The surface this nanobody covers on Mycobacterium antibiotic biosynthesis monooxygenase combines helices, strands and loops, with aromatic side chains lying among charged ones. Every structure here is computed, and every verdict on binding is a prediction from a modelled interface, not a measurement.

Target sequence: MSVTVILELRFKPEEVAAGRELMGRALQDTRAFDGNLRTDVLIDEDDEAHWLIYELWESVDADEAYRRFRAGEGKLTQLPPLLAAPPVKTRYTTSDV

Starting binder: QVQLQESGGGLVQPGGSLRLSCAASGFFFKYSGMSWVRQAPGEGREWVSYIGGPSKKTYYADSVKGRFTIARDNVKNTLYLLMDSLKSDDTAVYYCARRDSNLDSPDRLSGYTVWGQGTQVTVSS

Co-folded model of the target and the binder:
């Protein structure tokens, strides 16, 4: 069963360009990661420092393998200094409404 | 930079065996799905086999099922194709490829944008 993850990022305004560069490289790994079906970067029209990363994973297991990767070998140590607030990650199931 | 390099091709007689290798660098190999794809002279590319990363799923084209085995060594960052009971129809350049889109099934070549240079396998009668 596929799952959707929304990762909310709030960059410091002066760090948006650095964030674009870092995330552009990091998300190449994400899109190639076994079980990632889709990853989109959504940028708030009224605030270029406010992003949502939309991720579609083929299963909970795929999402969890990816999170373990980002907790270990794939850790983005350069990301926290660019953020004005901690990332917010929420996982969703798809509804037929 | 992402690189894939195949080796192990050669000339074999029908019924023979061969092991292909693909050395990977520049990316986190063990988390990527990988395929072997072959191209016979004058033909389009034909997907041969797939192995997942963490999922560990394996799939084979019907034409090679039971004769070929895909494997990976995540310590050496190397993909393998063990080919047994080779036939003249198996003559082709064999490529390894990294799966970069998982939207479609693993046999859809549009999901692969990173390819090696290929290694020639010739099965002579």
């Amino acid at each position: 069963m596929s799952v959707t993850v929304i990762l909310e990022l709030r960059f410091k305004p002066e760090e948006v360009a650095a964030g674009r560069e870092l995330m552009g490289r990091a998300l190449q790994d994400t899109r190639a990661f076994d079980g990632n079906l889709r990853t989109d970067v959504l940028i708030d029209e009224d605030d270029e420092a406010h992003w949502l990363i939309y991720e579609l994973w083929e299963s909970v297991d795929a999402d969890e393998a990816y999170r373990r990767f980002r907790a270990g070998e794939g850790k983005l140590t350069q990301l926290p200094p660019l953020l004005a607030a901690p990332p917010v990650k929420t996982r969703y199931t798809t509804s037929d409404v | 930079q992402v690189q894939l390099q195949e080796s192990g091709g050669g000339l074999v007689q029908p019924g023979g065996s061969l092991r292909l290798s693909c050395a990977a660098s520049g990316f986190f190999f063990k988390y990527s799905g990988m395929s072997w794809v072959r191209q016979a002279p004058g033909e389009g590319r034909e997907w041969v086999s797939y192995i997942g990363g963490p999922s560990k799923k394996t799939y084979y084209a019907d034409s090679v099922k039971g004769r070929f085995t895909i494997a990976r060594d995540n310590v050496k960052n190397t993909l393998y194709l063990l080919m047994d009971s080779l036939k003249s129809d198996d003559t082709a350049v064999y490529y390894c490829a990294r799966r970069d889109s998982n939207l479609d099934s693993p046999d859809r070549l549009s999901g692969y944008t990173v390819w090696g240079q290929g290694t020639q396998v010739t099965v002579s009668s």

Numbering runs sequentially along each chain, without an antibody scheme. At the start, the binder's CDR1 rests against target F33, F69 and E73, CDR2 gathers around target D34, and CDR3 reaches the backbone of target F33 and N36.

Q: Is P to I at position 54, in CDR2, predicted to be better, worse or a tie?

A: Worse. The proline nestles against target F33, D34 and A65. Isoleucine adds a backbone hydrogen bond to D34 but leaves A65, and binder K57 loses its salt bridge to target E58. The starting design remains the current lead.

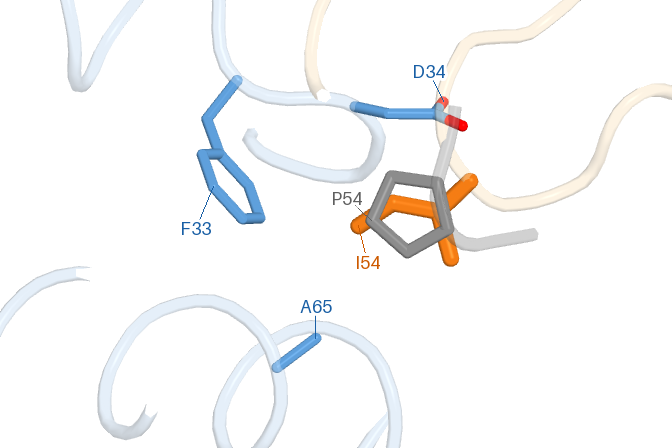
P to I at position 54, with the old side chain gray, the new one orange, and target F33, D34 and A65 blue. The close-ups each come from a single predicted structure, whose polar contacts are dashed; the description keeps to bonds found in a majority of the models.

Q: Does G to N at position 52, also in CDR2, weaken predicted binding?

A: Yes. Glycine only grazes target D34, whereas asparagine packs against it and hydrogen-bonds to it. However, binder P54 leaves target F33 and A65, and binder S55 loses its backbone bond to D34. The added side chain may displace its neighbors.

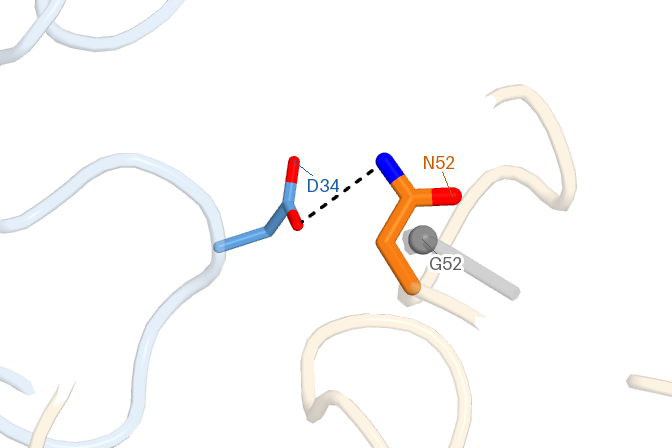
G to N at position 52, beside target D34.

Q: Would you expect Y in place of P at position 54 to make a better or a worse binder?

A: A worse one, by prediction. Tyrosine keeps proline's partners and adds a backbone bond to target D34, but the bridge to target E58 disappears again. Proline's rigid ring probably helps shape CDR2.

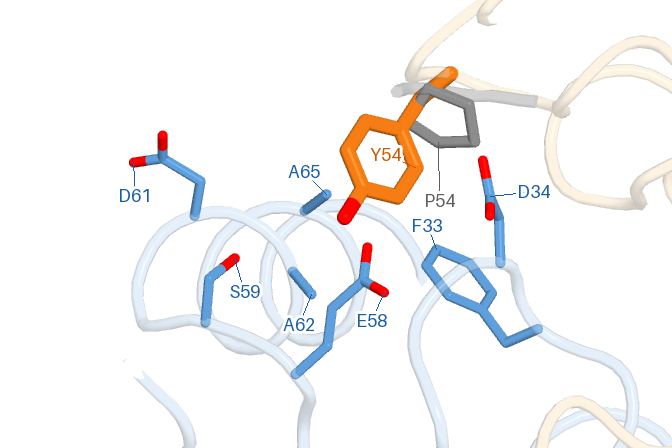
P to Y at position 54, near target F33, D34, E58 and A65.

Q: Take K to Y at position 30, P to K at 54 and K to Y at 57. Better, worse or a tie?

A: Far worse in the model. The original residues supply salt bridges to target E73 and E58, plus the proline packing. No reliable binding arrangement emerges, and the blame cannot be divided.

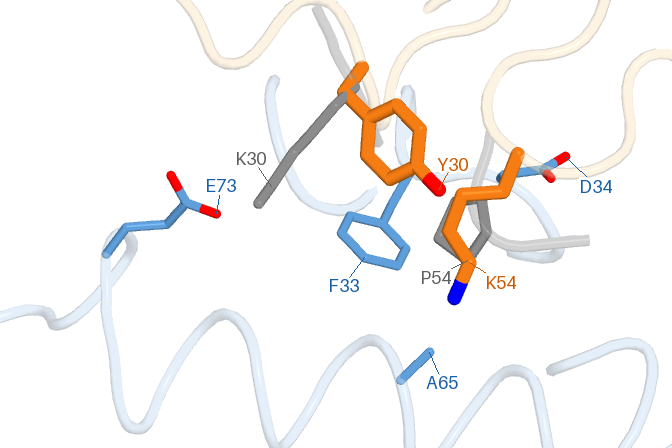
P to K at position 54 and K to Y at 30, with target F33, D34, A65 and E73.

Q: In CDR3, do D to N at position 100, N to R at 102 and D to R at 104 lower predicted affinity?

A: They do. Binder N100, R98 and S101 gain contacts around target R31 and A32, while position 104 stays unengaged. Arginine at 102 forfeits asparagine's bonds to the backbone of target F33 and N36, which may outweigh those gains.

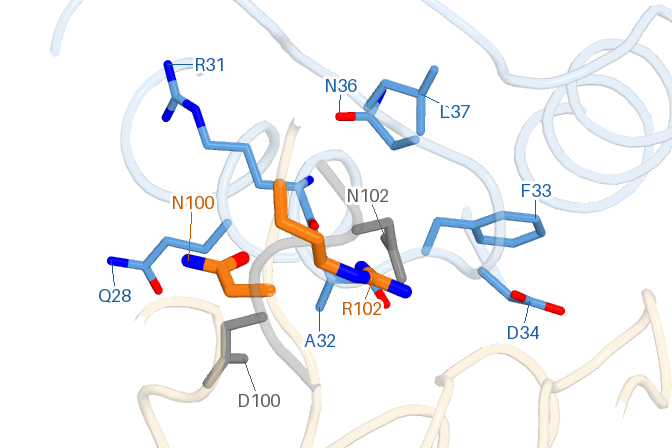
N to R at position 102 and D to N at 100, near target R31, F33, N36 and L37.

Q: How would you judge R to S at position 98, in CDR3?

A: Predicted binding is far worse. The arginine merely brushes target A32, yet without it the binder cannot be placed with confidence. So slight a contact does not explain the loss.

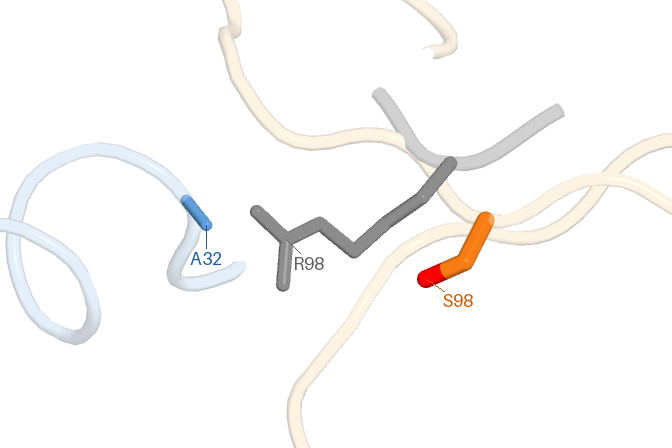
R to S at position 98, beside target A32.

Q: Which label fits G to K at position 53: better, worse or tie?

A: Far worse, as computed. This CDR2 glycine bonds to target D34 through its backbone; with lysine, no convincing complex forms. The turn may need glycine's small size or flexibility.

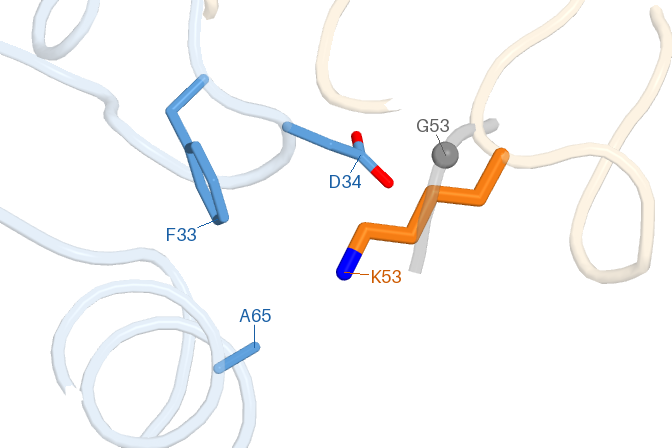
G to K at position 53, with target F33, D34 and A65.

Q: With S to P at position 101, does the design bind less well than the current lead?

A: No, it is predicted to bind better, and becomes the lead. Serine has no stable partner, while proline lies against target R31 and L37. Binder S32 and R98 engage target A32, and binder Y50 bonds to target D34, although binder N102 releases target F33 and N36. Proline may settle CDR3 into a closer fit.

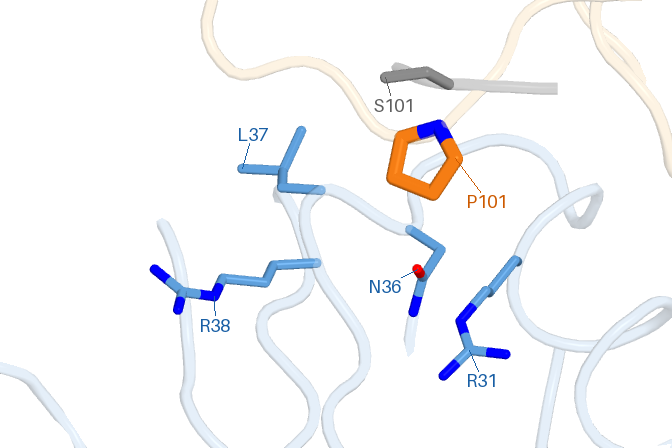
S to P at position 101, with target R31, N36, L37 and R38.

Q: Does D to G at position 104 make a better or a worse binder?

A: A far worse one in the model, with no dependable placement. The aspartate has no lasting target contact, so the cause may lie within CDR3, which glycine could loosen.

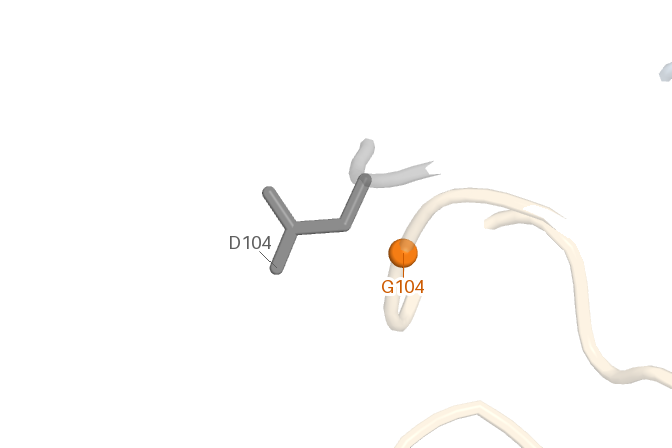
D to G at position 104, laid onto the earlier design's pose.

Q: Better, worse or tie for N to Y at position 102?

A: Far worse, by prediction. In the current lead, this asparagine bonds backbone to backbone with target L37. Tyrosine only skims target R31 and L37, and binder S32 loses its bond to target A32.

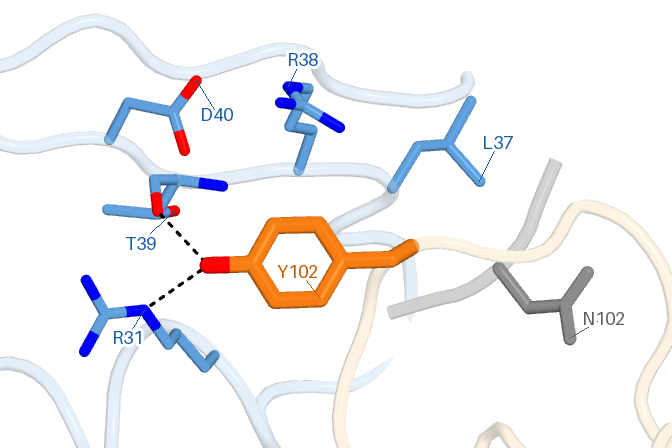
N to Y at position 102, near target R31, L37 and R38.

Q: Do S to A at position 32, P to I at 54 and N to G at 102 weaken modelled binding?

A: Yes. Alanine gives up serine's bond to target A32, while isoleucine and glycine retain their predecessors' contacts. Binder Y50 and S55 lose bonds to target D34, and the bridge to target E58 breaks. This design alone cannot tell us which mutation is responsible.

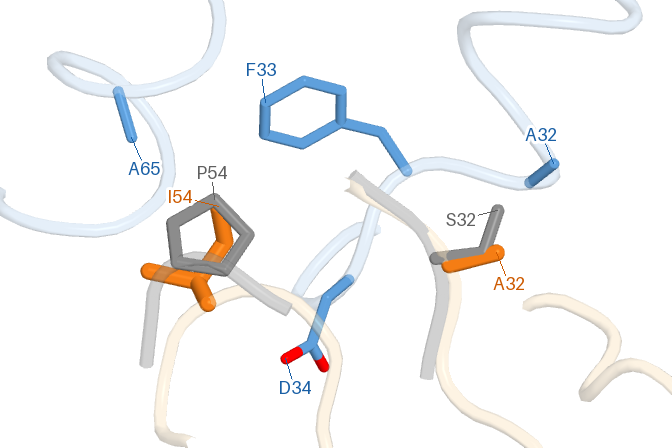
P to I at position 54 and S to A at 32, with target A32, F33, D34 and A65.

Q: What is your assessment of S to G at position 105, in CDR3?

A: The prediction is far worse, with no trustworthy complex. This serine has no regular target partner, so contacts offer no explanation. Extra loop flexibility is again plausible.

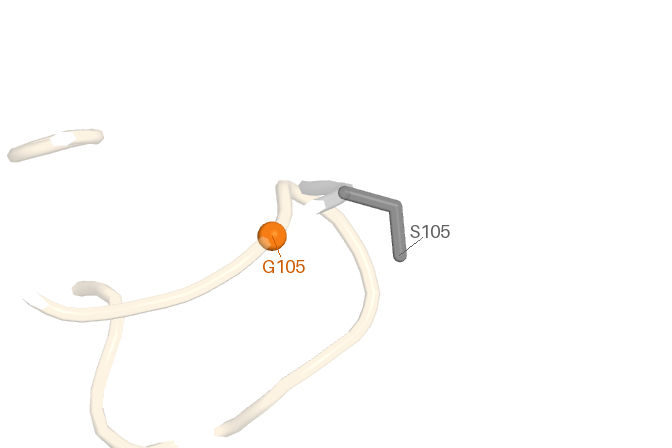
S to G at position 105, laid onto the earlier design's pose.

Q: Consider F to W at position 28, P to F at 54 and K to Y at 57. Better, worse or tie?

A: Far worse, as modelled, and the binder's placement is uncertain. Binder F28, in CDR1, ordinarily fits against target D29, F69 and E73. Enlarging it may crowd that patch, but the proline and the bridging lysine are gone too.

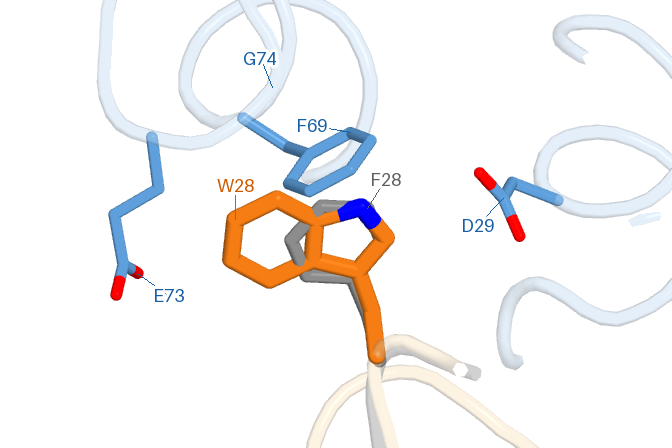
F to W at position 28, with target D29, F69, E73 and G74.

Q: Does S to A at position 32, alone, reduce predicted affinity?

A: No, it is predicted to bind far better and becomes the current lead. This CDR1 residue trades a bond to the backbone of target A32 for faint contact with target A32 and D34, which does not explain the gain. Perhaps alanine is less costly to bury. The earlier setback involving this mutation now points toward its companions at 54 and 102.

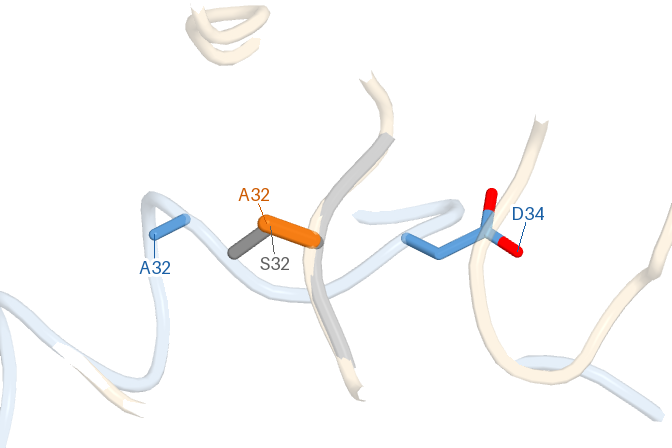
S to A at binder position 32, beside target A32 and D34.

Q: On this lead, does N to Y at position 102 give a better or a worse binder?

A: Far worse again, by prediction. This time the backbone bond to target L37 survives, and binder P101 gains packing against target N36 and R38. The contacts leave the loss unexplained.

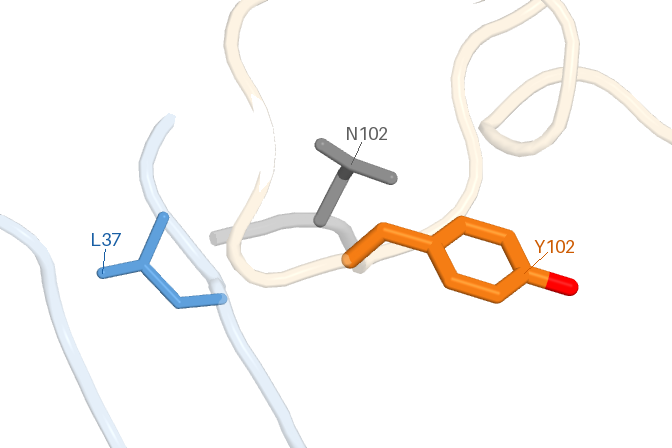
N to Y at position 102, beside target L37.

Q: How would you label K to R at position 30, D to G at 100 and N to Y at 102?

A: Far worse, as computed. Arginine preserves the bridge to target E73, and position 100 still just grazes target R31. Tyrosine loses the bond to target L37, which binder P101 and L103 also leave. New contacts from binder G33 and R99 around target A32 apparently cannot compensate.

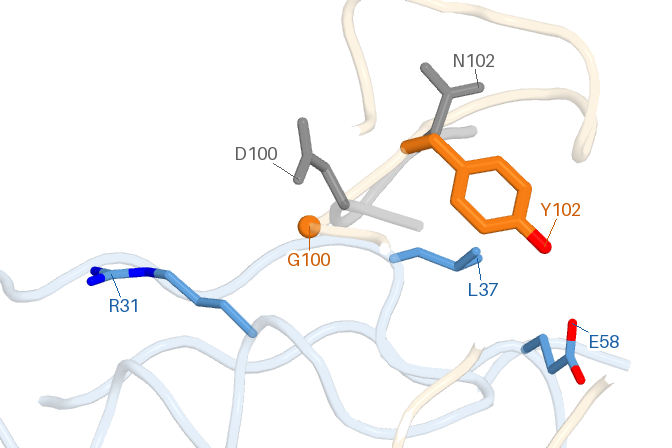
N to Y at position 102 and D to G at 100, with target R31, L37 and E58.

Q: With K to R at position 30, T to I at 58 and P to S at 101, is binding weaker?

A: No, it is predicted to be better, and all three mutations enter the current lead. The restored serine packs against target R31 and hydrogen-bonds to its backbone and to target N36. Arginine loses the bridge to target E73, and binder position 58, in CDR2, has no steady partner before or after. No single mutation can claim the credit.

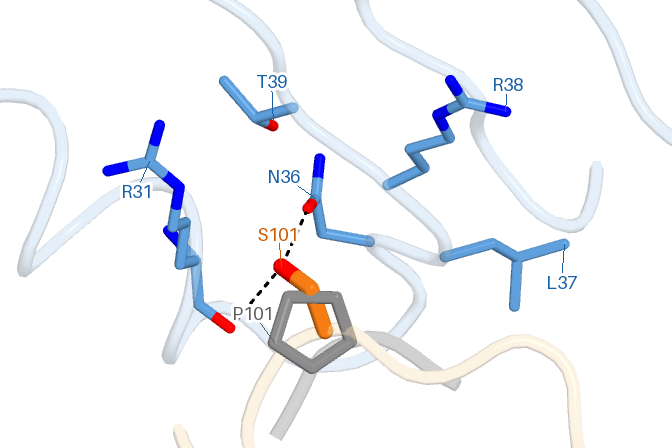
P to S at position 101, near target R31, N36 and L37.

Q: Would A to M at position 32, G to Y at 52 and R to M at 99 help or harm the binder?

A: They greatly harm predicted binding, leaving no credible arrangement. The original residues lightly touch the target around R31, A32 and D34. Bulk at binder positions 32 and 52 may prevent a close approach.

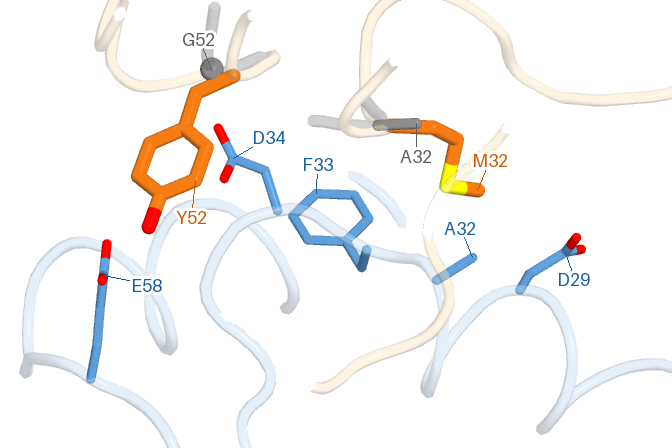
A to M at position 32 and G to Y at 52, near target A32, F33 and D34.

Q: Better, worse or tie for A to S at position 32, N to R at 102 and D to Y at 107?

A: Worse in the model, though the contacts hardly show why. Position 32 still brushes target A32 and D34, position 102 keeps its backbone bond to target L37, and position 107, in CDR3, remains unengaged.

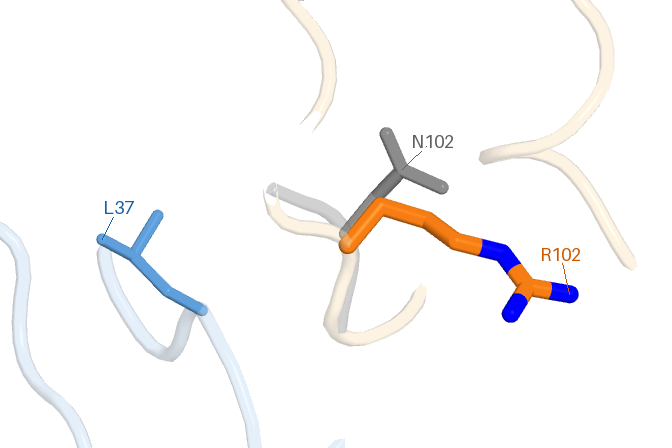
N to R at position 102, beside target L37.

The best design carries K to R at position 30, S to A at 32 and T to I at 58, with serine restored at 101. Its interface is confidently modelled, and it is predicted to bind far better than the start.

Final binder: QVQLQESGGGLVQPGGSLRLSCAASGFFFRYAGMSWVRQAPGEGREWVSYIGGPSKKIYYADSVKGRFTIARDNVKNTLYLLMDSLKSDDTAVYYCARRDSNLDSPDRLSGYTVWGQGTQVTVSS

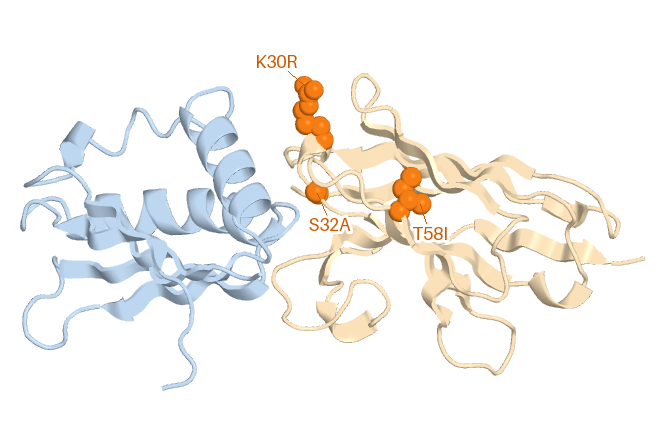
The final complex, with the target pale blue, the binder pale orange and side chains that differ from the start as orange spheres.

What does this target want? The predictions favor a CDR1 with aromatic F28 and Y31 against target F69 and E73, and a small alanine at binder position 32, the clearest single gain. In CDR2, they favor glycines at 52 and 53, proline at 54, Y50 and S55 hydrogen-bonding to target D34, and K57 paired with target E58. In CDR3, they favor R98 against target A32, serine or proline at 101 against target R31 depending on context, and N102 and L103 along target L37.

They argue against bulk in the CDR2 turn, tyrosine at binder position 102, serine at 98, and glycine at 104 or 105, even though those last positions make no steady contact with the target.